Variants of a minibinder against a pyridoxamine 5'-phosphate oxidase domain protein

The target is a pyridoxamine 5'-phosphate oxidase N-terminal domain-containing protein from unclassified Betaproteobacteria: MDQGALRAEIEAFLAAHHTMSLATVDEEGAPHAANLLYAPDGLVLYWMSDTETRHSRHIEARRRVTATVAPDYTDFRLIRGLQIFGNARRLAGAESVATARRMVSRYGFLAELASGPAALRAAFEKAGFYCLEPERITLIDNTKGFGHKETLELTGGDGR

The starting design is a helical minibinder of 85 residues: SNFAVLMILASLAARNPKDVDALLKAIEKFAKKYPSKPVEEIHNLILKAKAVAEKGDSEEVKRQVEALMDEIYAKLGPLENAMEQ

Backbone model:
Amino acid sequence: MDQGALRAEIEAFLAAHHTMSLATVDEEGAPHAANLLYAPDGLVLYWMSDTETRHSRHIEARRRVTATVAPDYTDFRLIRGLQIFGNARRLAGAESVATARRMVSRYGFLAELASGPAALRAAFEKAGFYCLEPERITLIDNTKGFGHKETLELTGGDGR
Amino acid sequence: SNFAVLMILASLAARNPKDVDALLKAIEKFAKKYPSKPVEEIHNLILKAKAVAEKGDSEEVKRQVEALMDEIYAKLGPLENAMEQ
Repeated sequence: MDQGALRAEIEAFLAAHHTMSLATVDEEGAPHAANLLYAPDGLVLYWMSDTETRHSRHIEARRRVTATVAPDYTDFRLIRGLQIFGNARRLAGAESVATARRMVSRYGFLAELASGPAALRAAFEKAGFYCLEPERITLIDNTKGFGHKETLELTGGDGR
Repeated sequence: SNFAVLMILASLAARNPKDVDALLKAIEKFAKKYPSKPVEEIHNLILKAKAVAEKGDSEEVKRQVEALMDEIYAKLGPLENAMEQ
């Protein structure tokens, strides 16, 4: 598959799914994983989280992360999924505003919580906004053969 | 911080002018806790958006409310930066 077609397929996969498993590393090198709702824009994944969660604190200390996106499967022959390697960071200013708009646009339940009782709105008081900027994305697609993989390399950072 | 609540409610109000009331309540609470000139300016823009939203459901009303929300967004980002320092 050429890189343009692979990119388009990955973008479509991100648009069709909602939850990622985000892997972070603590200061002792131990792994941590969290399931998060995301909103994609192109290949970049955006989300909101309580800034005091372990994954948020880990990102503050170390930007290098991985993520996976896949639905639940009961038959390994049907597995399709993404492995995403890149850097996560906390957003501020205009990027935070844009991410809030992305999340509200994608997730109607946020409207209910934001308009509901003050106790439910309090859940957002510690929230921050984040993104994952991918450097490499691997598409796994067992429908094309067991262990079939295609990798999109993204040399997106300045200075390589 | 209460910025996430304000940003989410502003995004809702930009799509549906009826949601300006929830944003107004949120800025009133925020202004009580963090009084400042930038917060007062945002509060006044929200009051203006409420007055516009009360005129009905016309496309012109929707465009005017959306434009006011864009002004509010432009002020929320810098406010967050200044307070999150």

The site is a largely helical stretch of the target from Ala94 to Lys126, with an adjoining loop and strand residues that include Met48 and Phe129. The binder lays its first helix across it, placing Ile8 against the target's Met48, Val104 and Phe124. Its second helix reaches the target's Glu125, and its fourth runs past the target's Gly93, Val97 and Arg101. All structures and outcomes here are computed predictions, untested by experiment. Each candidate is made from the best design so far, the incumbent, and its mutations are kept only if it outranks that design.

Introducing the mutation asparagine 81 to tyrosine is predicted to lower binding. Asn81, on the binder's fourth helix, hydrogen bonds to the backbone of the target's Gly93, and with tyrosine the binder cannot be placed reliably. A small amide probably suits this close approach to a loop better than a bulky ring.

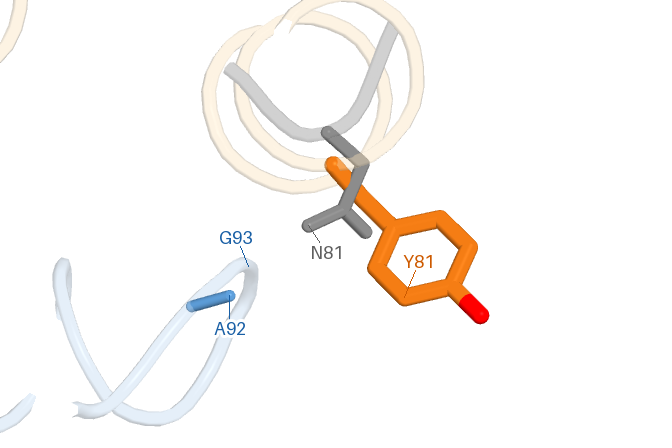
Asparagine 81 to tyrosine, with the old side chain in gray, the new one in orange and the target's Ala92 and Gly93 in blue. Only one of the repeated predictions is pictured each time, with dashes for its possible hydrogen bonds; the description keeps to bonds found in a majority of the models.

Next is serine 1 to arginine, and the result is a looser predicted binder than the incumbent. Ser1 makes a backbone-to-backbone hydrogen bond with the target's Glu125, while the candidate's position is uncertain. That bond needs no particular side chain, so the contact alone does not explain the loss.

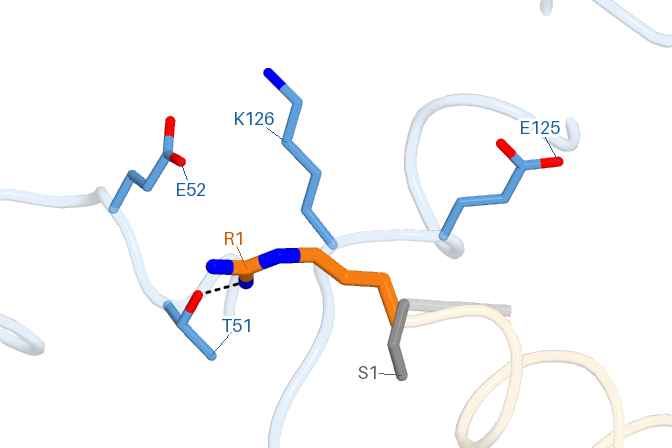
Serine 1 to arginine, near the target's Thr51, Glu52, Glu125 and Lys126.

The computed outcome of methionine 7 to valine is a less stable complex. Met7 reaches from the first helix to the target's Ser96 and Val97, and no convincing arrangement emerges with valine. The shorter, beta-branched side chain may fall short of that surface, and it is also less at home in a helix.

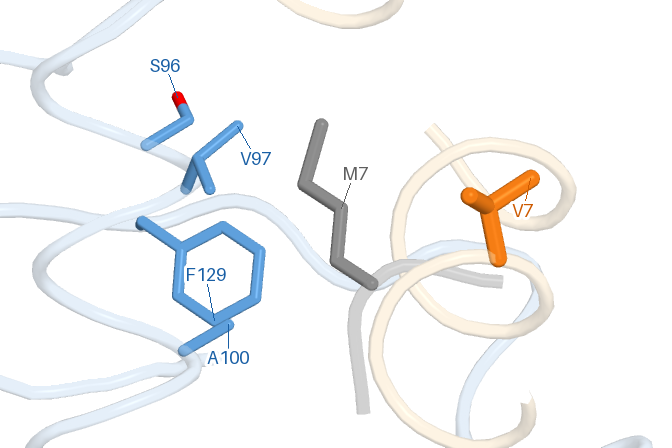
Methionine 7 to valine, overlaid on the earlier design's pose, with the target's Ser96, Val97, Ala100 and Phe129.

When alanine 22 to lysine is introduced, predicted binding holds steady. Ala22, on the second helix, has no consistent partner, whereas lysine reaches the target's Ser115. Along the first helix, contacts form with the target's Ala114 and Ser115 while others with Ala127 and Val104 lapse. It looks like an even trade, and alanine stays.

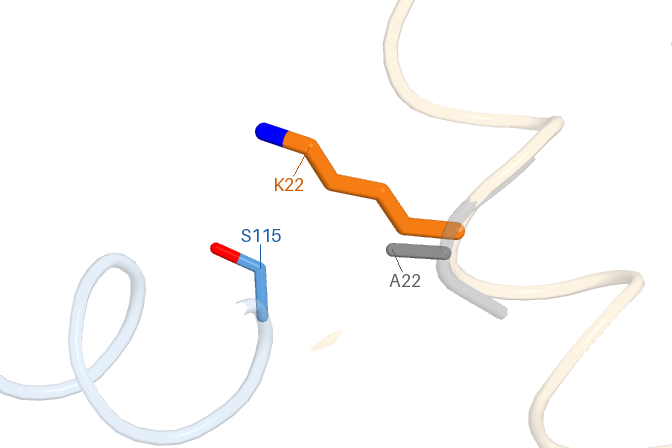
Alanine 22 to lysine, beside the target's Ser115.

Consider isoleucine 8 to valine. Relative to the incumbent, modelled affinity is neither raised nor lowered. Valine keeps the hydrophobic, branched character that Ile8 presents to the target's Met48, Val104 and Phe124, which may be why it is tolerated. Its placement is doubtful, though, so I would not assume that the packing survives.

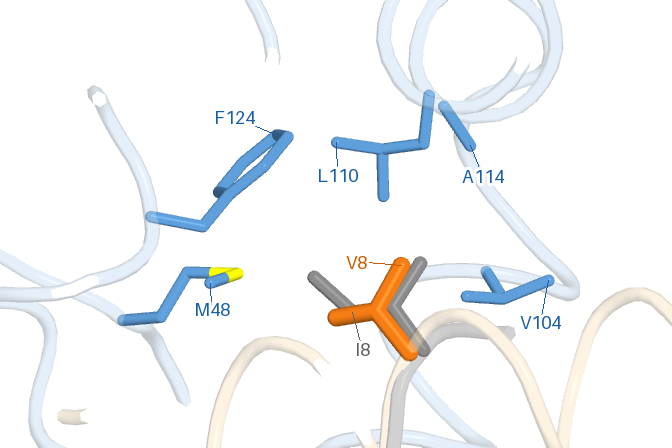
Isoleucine 8 to valine, among the target's Met48, Val104, Leu110, Ala114 and Phe124.

Changing lysine 29 to glutamate together with leucine 76 to isoleucine seems to hurt predicted binding. In the incumbent, Lys29 forms a salt bridge with the target's Glu125, and Leu76 only grazes the target's Val97. The candidate has no dependable pose. Charge repulsion or a beta branch in the fourth helix could be responsible, but this pair cannot separate them.

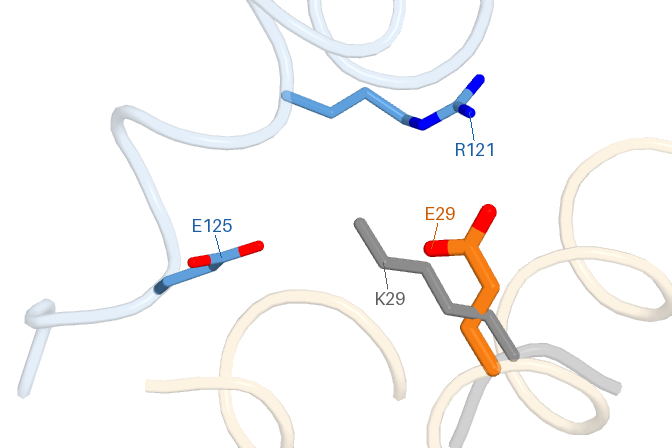
Lysine 29 to glutamate, overlaid on the earlier design's pose, with the target's Arg121 and Glu125.

Introducing arginine 15 to aspartate is expected to lower binding. Arg15 hydrogen bonds from the first helix to the target's Ser105, and with aspartate the complex is poorly defined. The much shorter side chain probably cannot span the gap, though the reversed charge may also matter.

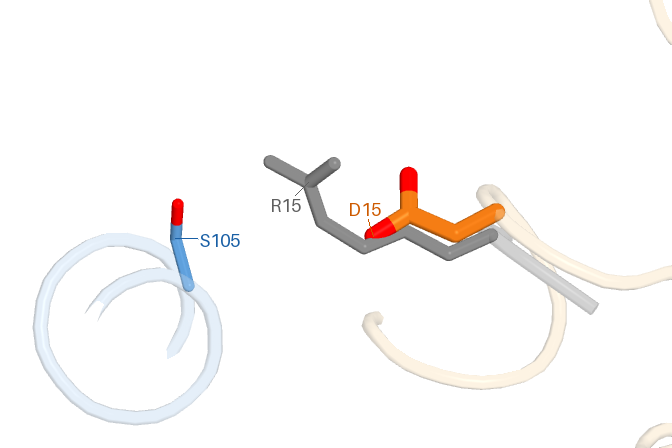
Arginine 15 to aspartate, beside the target's Ser105.

Next are valine 5 to leucine and leucine 12 to alanine, and the result is a far tighter predicted binder than the incumbent. Both sit on the first helix. Val5 meets only the target's Phe124, while leucine also lies against Arg121 and Glu125, plausibly along their aliphatic stems. Ala12 gives up the target's Val104 but keeps Ala111. Elsewhere, the binder's Ala22 meets the target's Ser115, and its Glu80 loses a hydrogen bond to the target's Ser96. Redistributing bulk may seat the helix better, although neither mutation can be credited alone here. Both are carried forward.

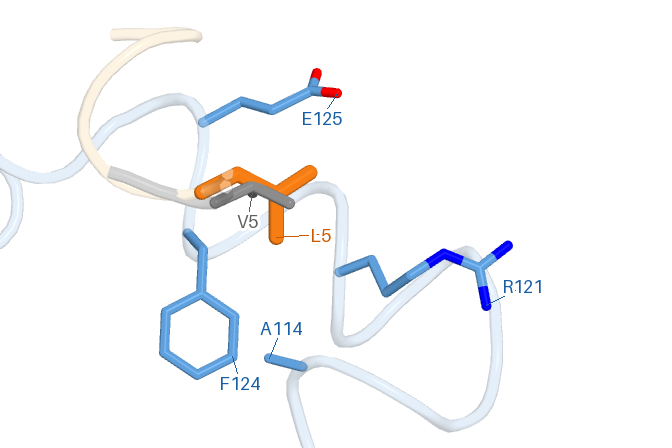
Valine 5 to leucine, with the target's Ala114, Arg121, Phe124 and Glu125.

The computed outcome of aspartate 19 to tyrosine is a more stable complex. Asp19, on the second helix, hydrogen bonds to the target's Ser115, whereas tyrosine rests against both Ala111 and Ser115. The binder's Leu9 also gains contact with that serine, and Glu80 recovers its bond to the target's Ser96. A ring probably covers these small residues better than a carboxylate, which is costly to strip of water. Tyr19 joins the incumbent.

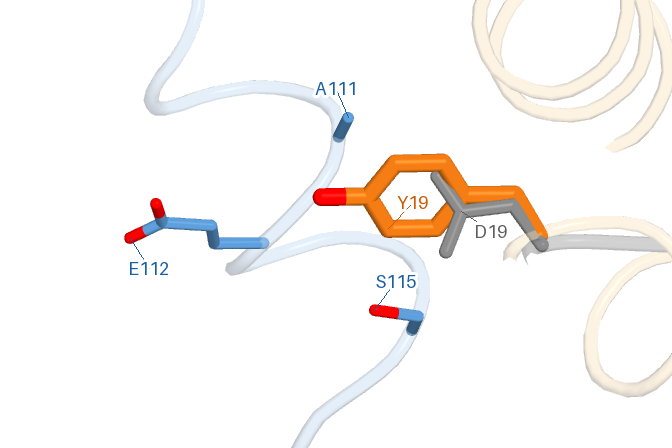
Aspartate 19 to tyrosine, with the target's Ala111, Glu112 and Ser115.

When leucine 5 to valine is introduced, predicted binding declines. In the incumbent, Leu5 touches the target's Ala114, Arg121, Phe124 and Glu125, and valine retains only Arg121 and Phe124. The binder's Ile8 also exchanges some of its neighbours. This reversion shows that leucine contributes in its own right, presumably through its reach, and it stays.

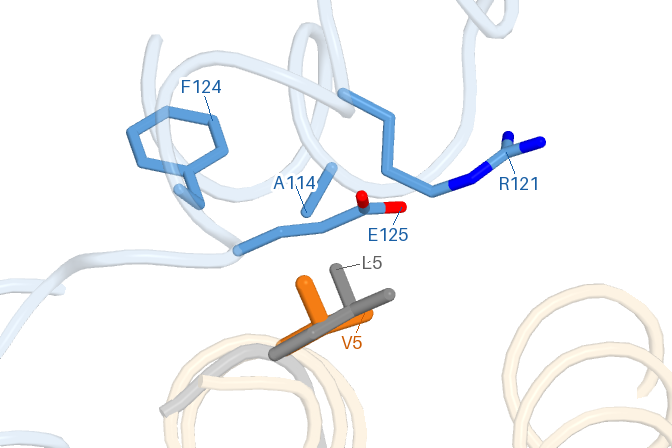
Leucine 5 to valine, with the target's Ala114, Arg121, Phe124 and Glu125.

Consider lysine 29 to glutamate, now alone. Modelled affinity is about level with the incumbent's. The salt bridge to the target's Glu125 disappears, as does Leu5's contact with that residue, and the new glutamate merely brushes the target's Arg121. Lysine stays, but its bridge appears dispensable here. That casts suspicion on isoleucine 76 in the earlier pair, with the caveat that the background has since changed.

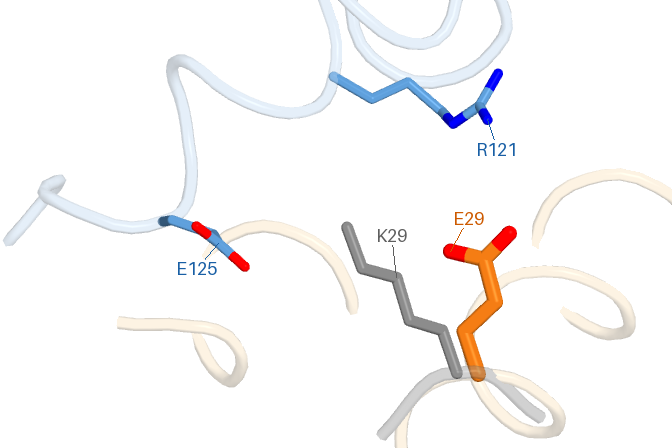
Lysine 29 to glutamate, near the target's Arg121 and Glu125.

Changing arginine 15 to tryptophan seems to hurt predicted binding. In this incumbent Arg15 leans on the target's Ser105, while tryptophan finds no lasting contact. Taken with the aspartate result, this suggests that the position favors a long, flexible polar side chain, and that bulk is no substitute.

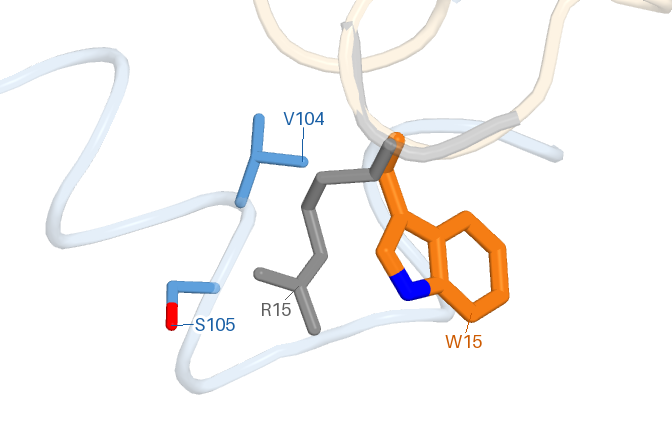
Arginine 15 to tryptophan, near the target's Val104 and Ser105.

Introducing isoleucine 8 to glutamine is predicted to lower binding sharply. Ile8 now nestles among the target's Met48, Ala100, Val104, Phe124 and Phe129, and the glutamine candidate cannot be positioned with any assurance. An amide buried there would probably lose its hydrogen bonds to water without finding replacements.

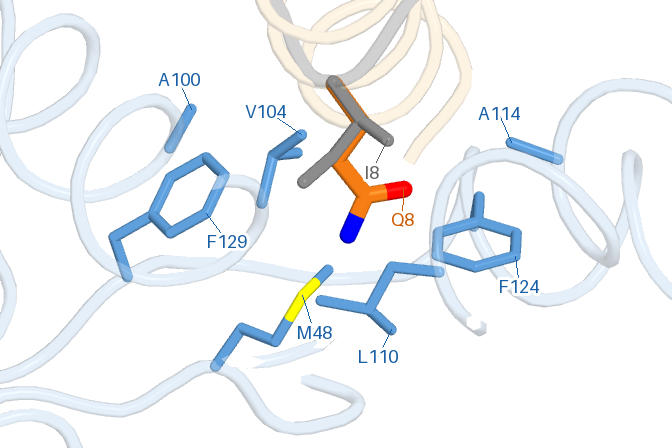
Isoleucine 8 to glutamine, overlaid on the earlier design's pose, with target residues including Met48, Val104, Phe124 and Phe129.

Next are leucine 9 to methionine and glycine 77 to serine, and the result is a looser predicted binder than the incumbent. Methionine keeps leucine's contacts with the target's Ala114 and Ser115. On the fourth helix, Gly77 skims the target's Gly93, Ala94 and Val97, whereas serine sits against Gly93 and Ala94. Serine might crowd that approach, or methionine's flexibility might carry a cost, but the contacts do not identify the cause.

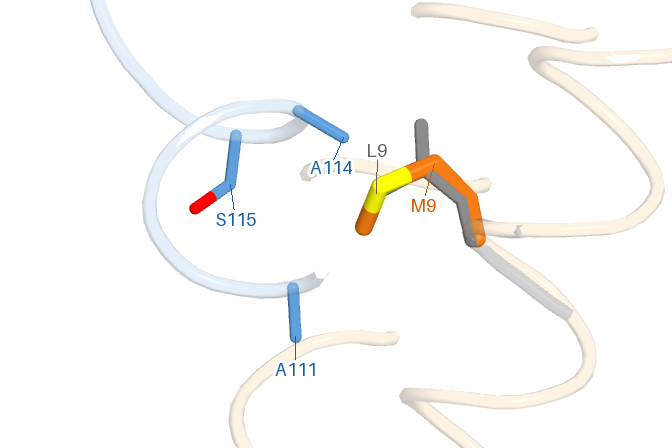
Leucine 9 to methionine, with the target's Ala111, Ala114 and Ser115.

The computed outcome of tyrosine 19 to histidine is a complex of much the same stability. Histidine still covers the target's Ala111 and now hydrogen bonds to Ser115, while the binder's Leu9 and Glu80 lose their respective contacts with the target's Ser115 and Ser96. Either ring apparently serves, and tyrosine is retained.

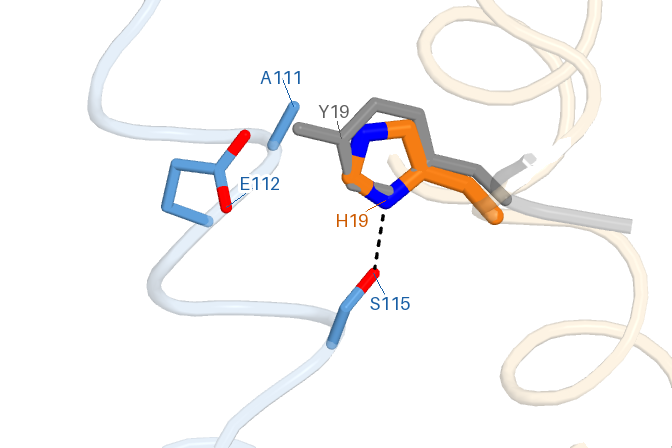
Tyrosine 19 to histidine, with the target's Ala111, Glu112 and Ser115.

When isoleucine 8 to phenylalanine is introduced, predicted binding declines steeply. The ring still meets the target's Met48, Val104, Phe124 and Phe129, and swaps Ala100 for Met103. So similar a set of neighbours hardly explains so large a loss. My inference is that the pocket selects for size and shape as well as hydrophobicity, and takes the rigid ring only with strain.

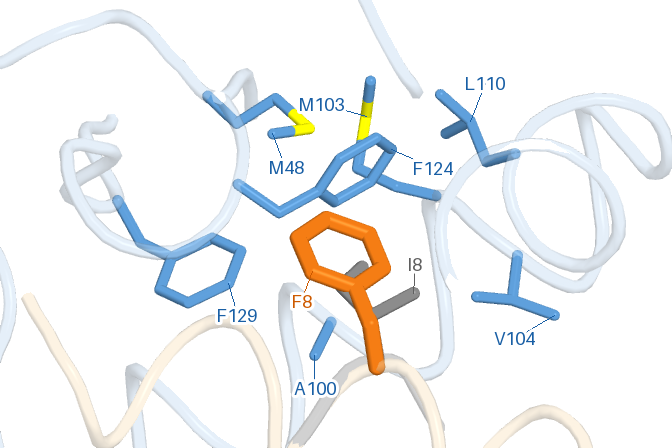
Isoleucine 8 to phenylalanine, with target residues including Met48, Ala100, Met103, Val104 and Phe124.

Consider tyrosine 73 to leucine. Relative to the incumbent, modelled affinity is raised. Tyr73, on the fourth helix, lies against the target's Val97 and Arg101, and leucine keeps only Val97, so added contact at this position is not the explanation. Leucine may fit the valine more neatly, favor the helix, or leave room for Arg101, which forms a salt bridge with the binder's Asp70 in this candidate. The mutation is kept.

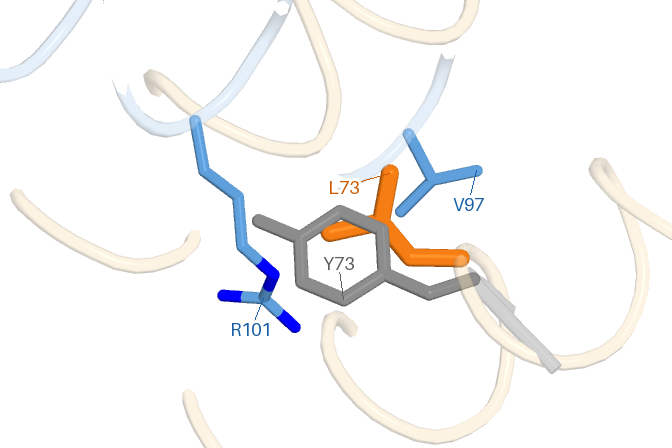
Tyrosine 73 to leucine, with the target's Val97 and Arg101.

The best design overall carries valine 5 to leucine, leucine 12 to alanine, aspartate 19 to tyrosine and tyrosine 73 to leucine. It ranks far above the start, and its interface is predicted with confidence.

Its sequence is: SNFALLMILASAAARNPKYVDALLKAIEKFAKKYPSKPVEEIHNLILKAKAVAEKGDSEEVKRQVEALMDEILAKLGPLENAMEQ

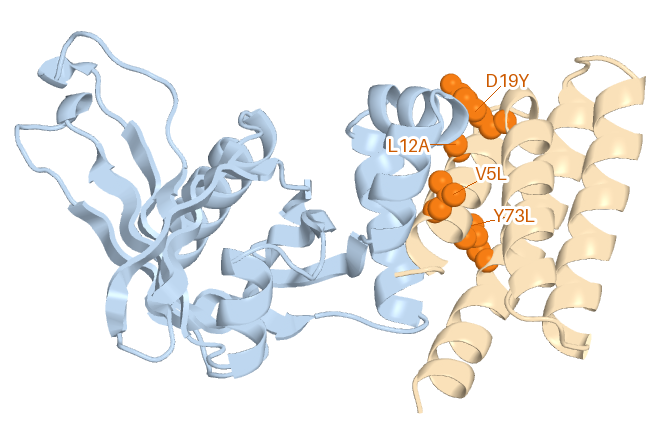
The whole final complex, with the target in pale blue, the binder in pale orange and the side chains that differ from the start as orange spheres.

Against this target, the predictions favor a first helix with well-fitted aliphatic side chains. Binder position 8 suits isoleucine, in the hydrophobic pocket around the target's Met48, Val104 and Phe124. Valine ranks similarly in the starting background, though with an uncertain pose, while polar glutamine and bulky phenylalanine are heavily penalized. Position 5 prefers leucine's reach to valine's. Alanine at 12 accompanies that gain, but its own share is unknown.

Around this core, the predictions favor a ring at binder position 19, tyrosine or histidine, over the target's Ala111 and Ser115, and leucine at 73 against the target's Val97. They also favor keeping a small serine at 1, a long methionine at 7, a flexible arginine at 15 and the amide of asparagine at 81, whereas the salt bridge from 29 appears optional in the improved background. The changes to avoid are polarity or extra bulk at 8, shortening at 5, 7 or 15, and large replacements at 1, 15 or 81.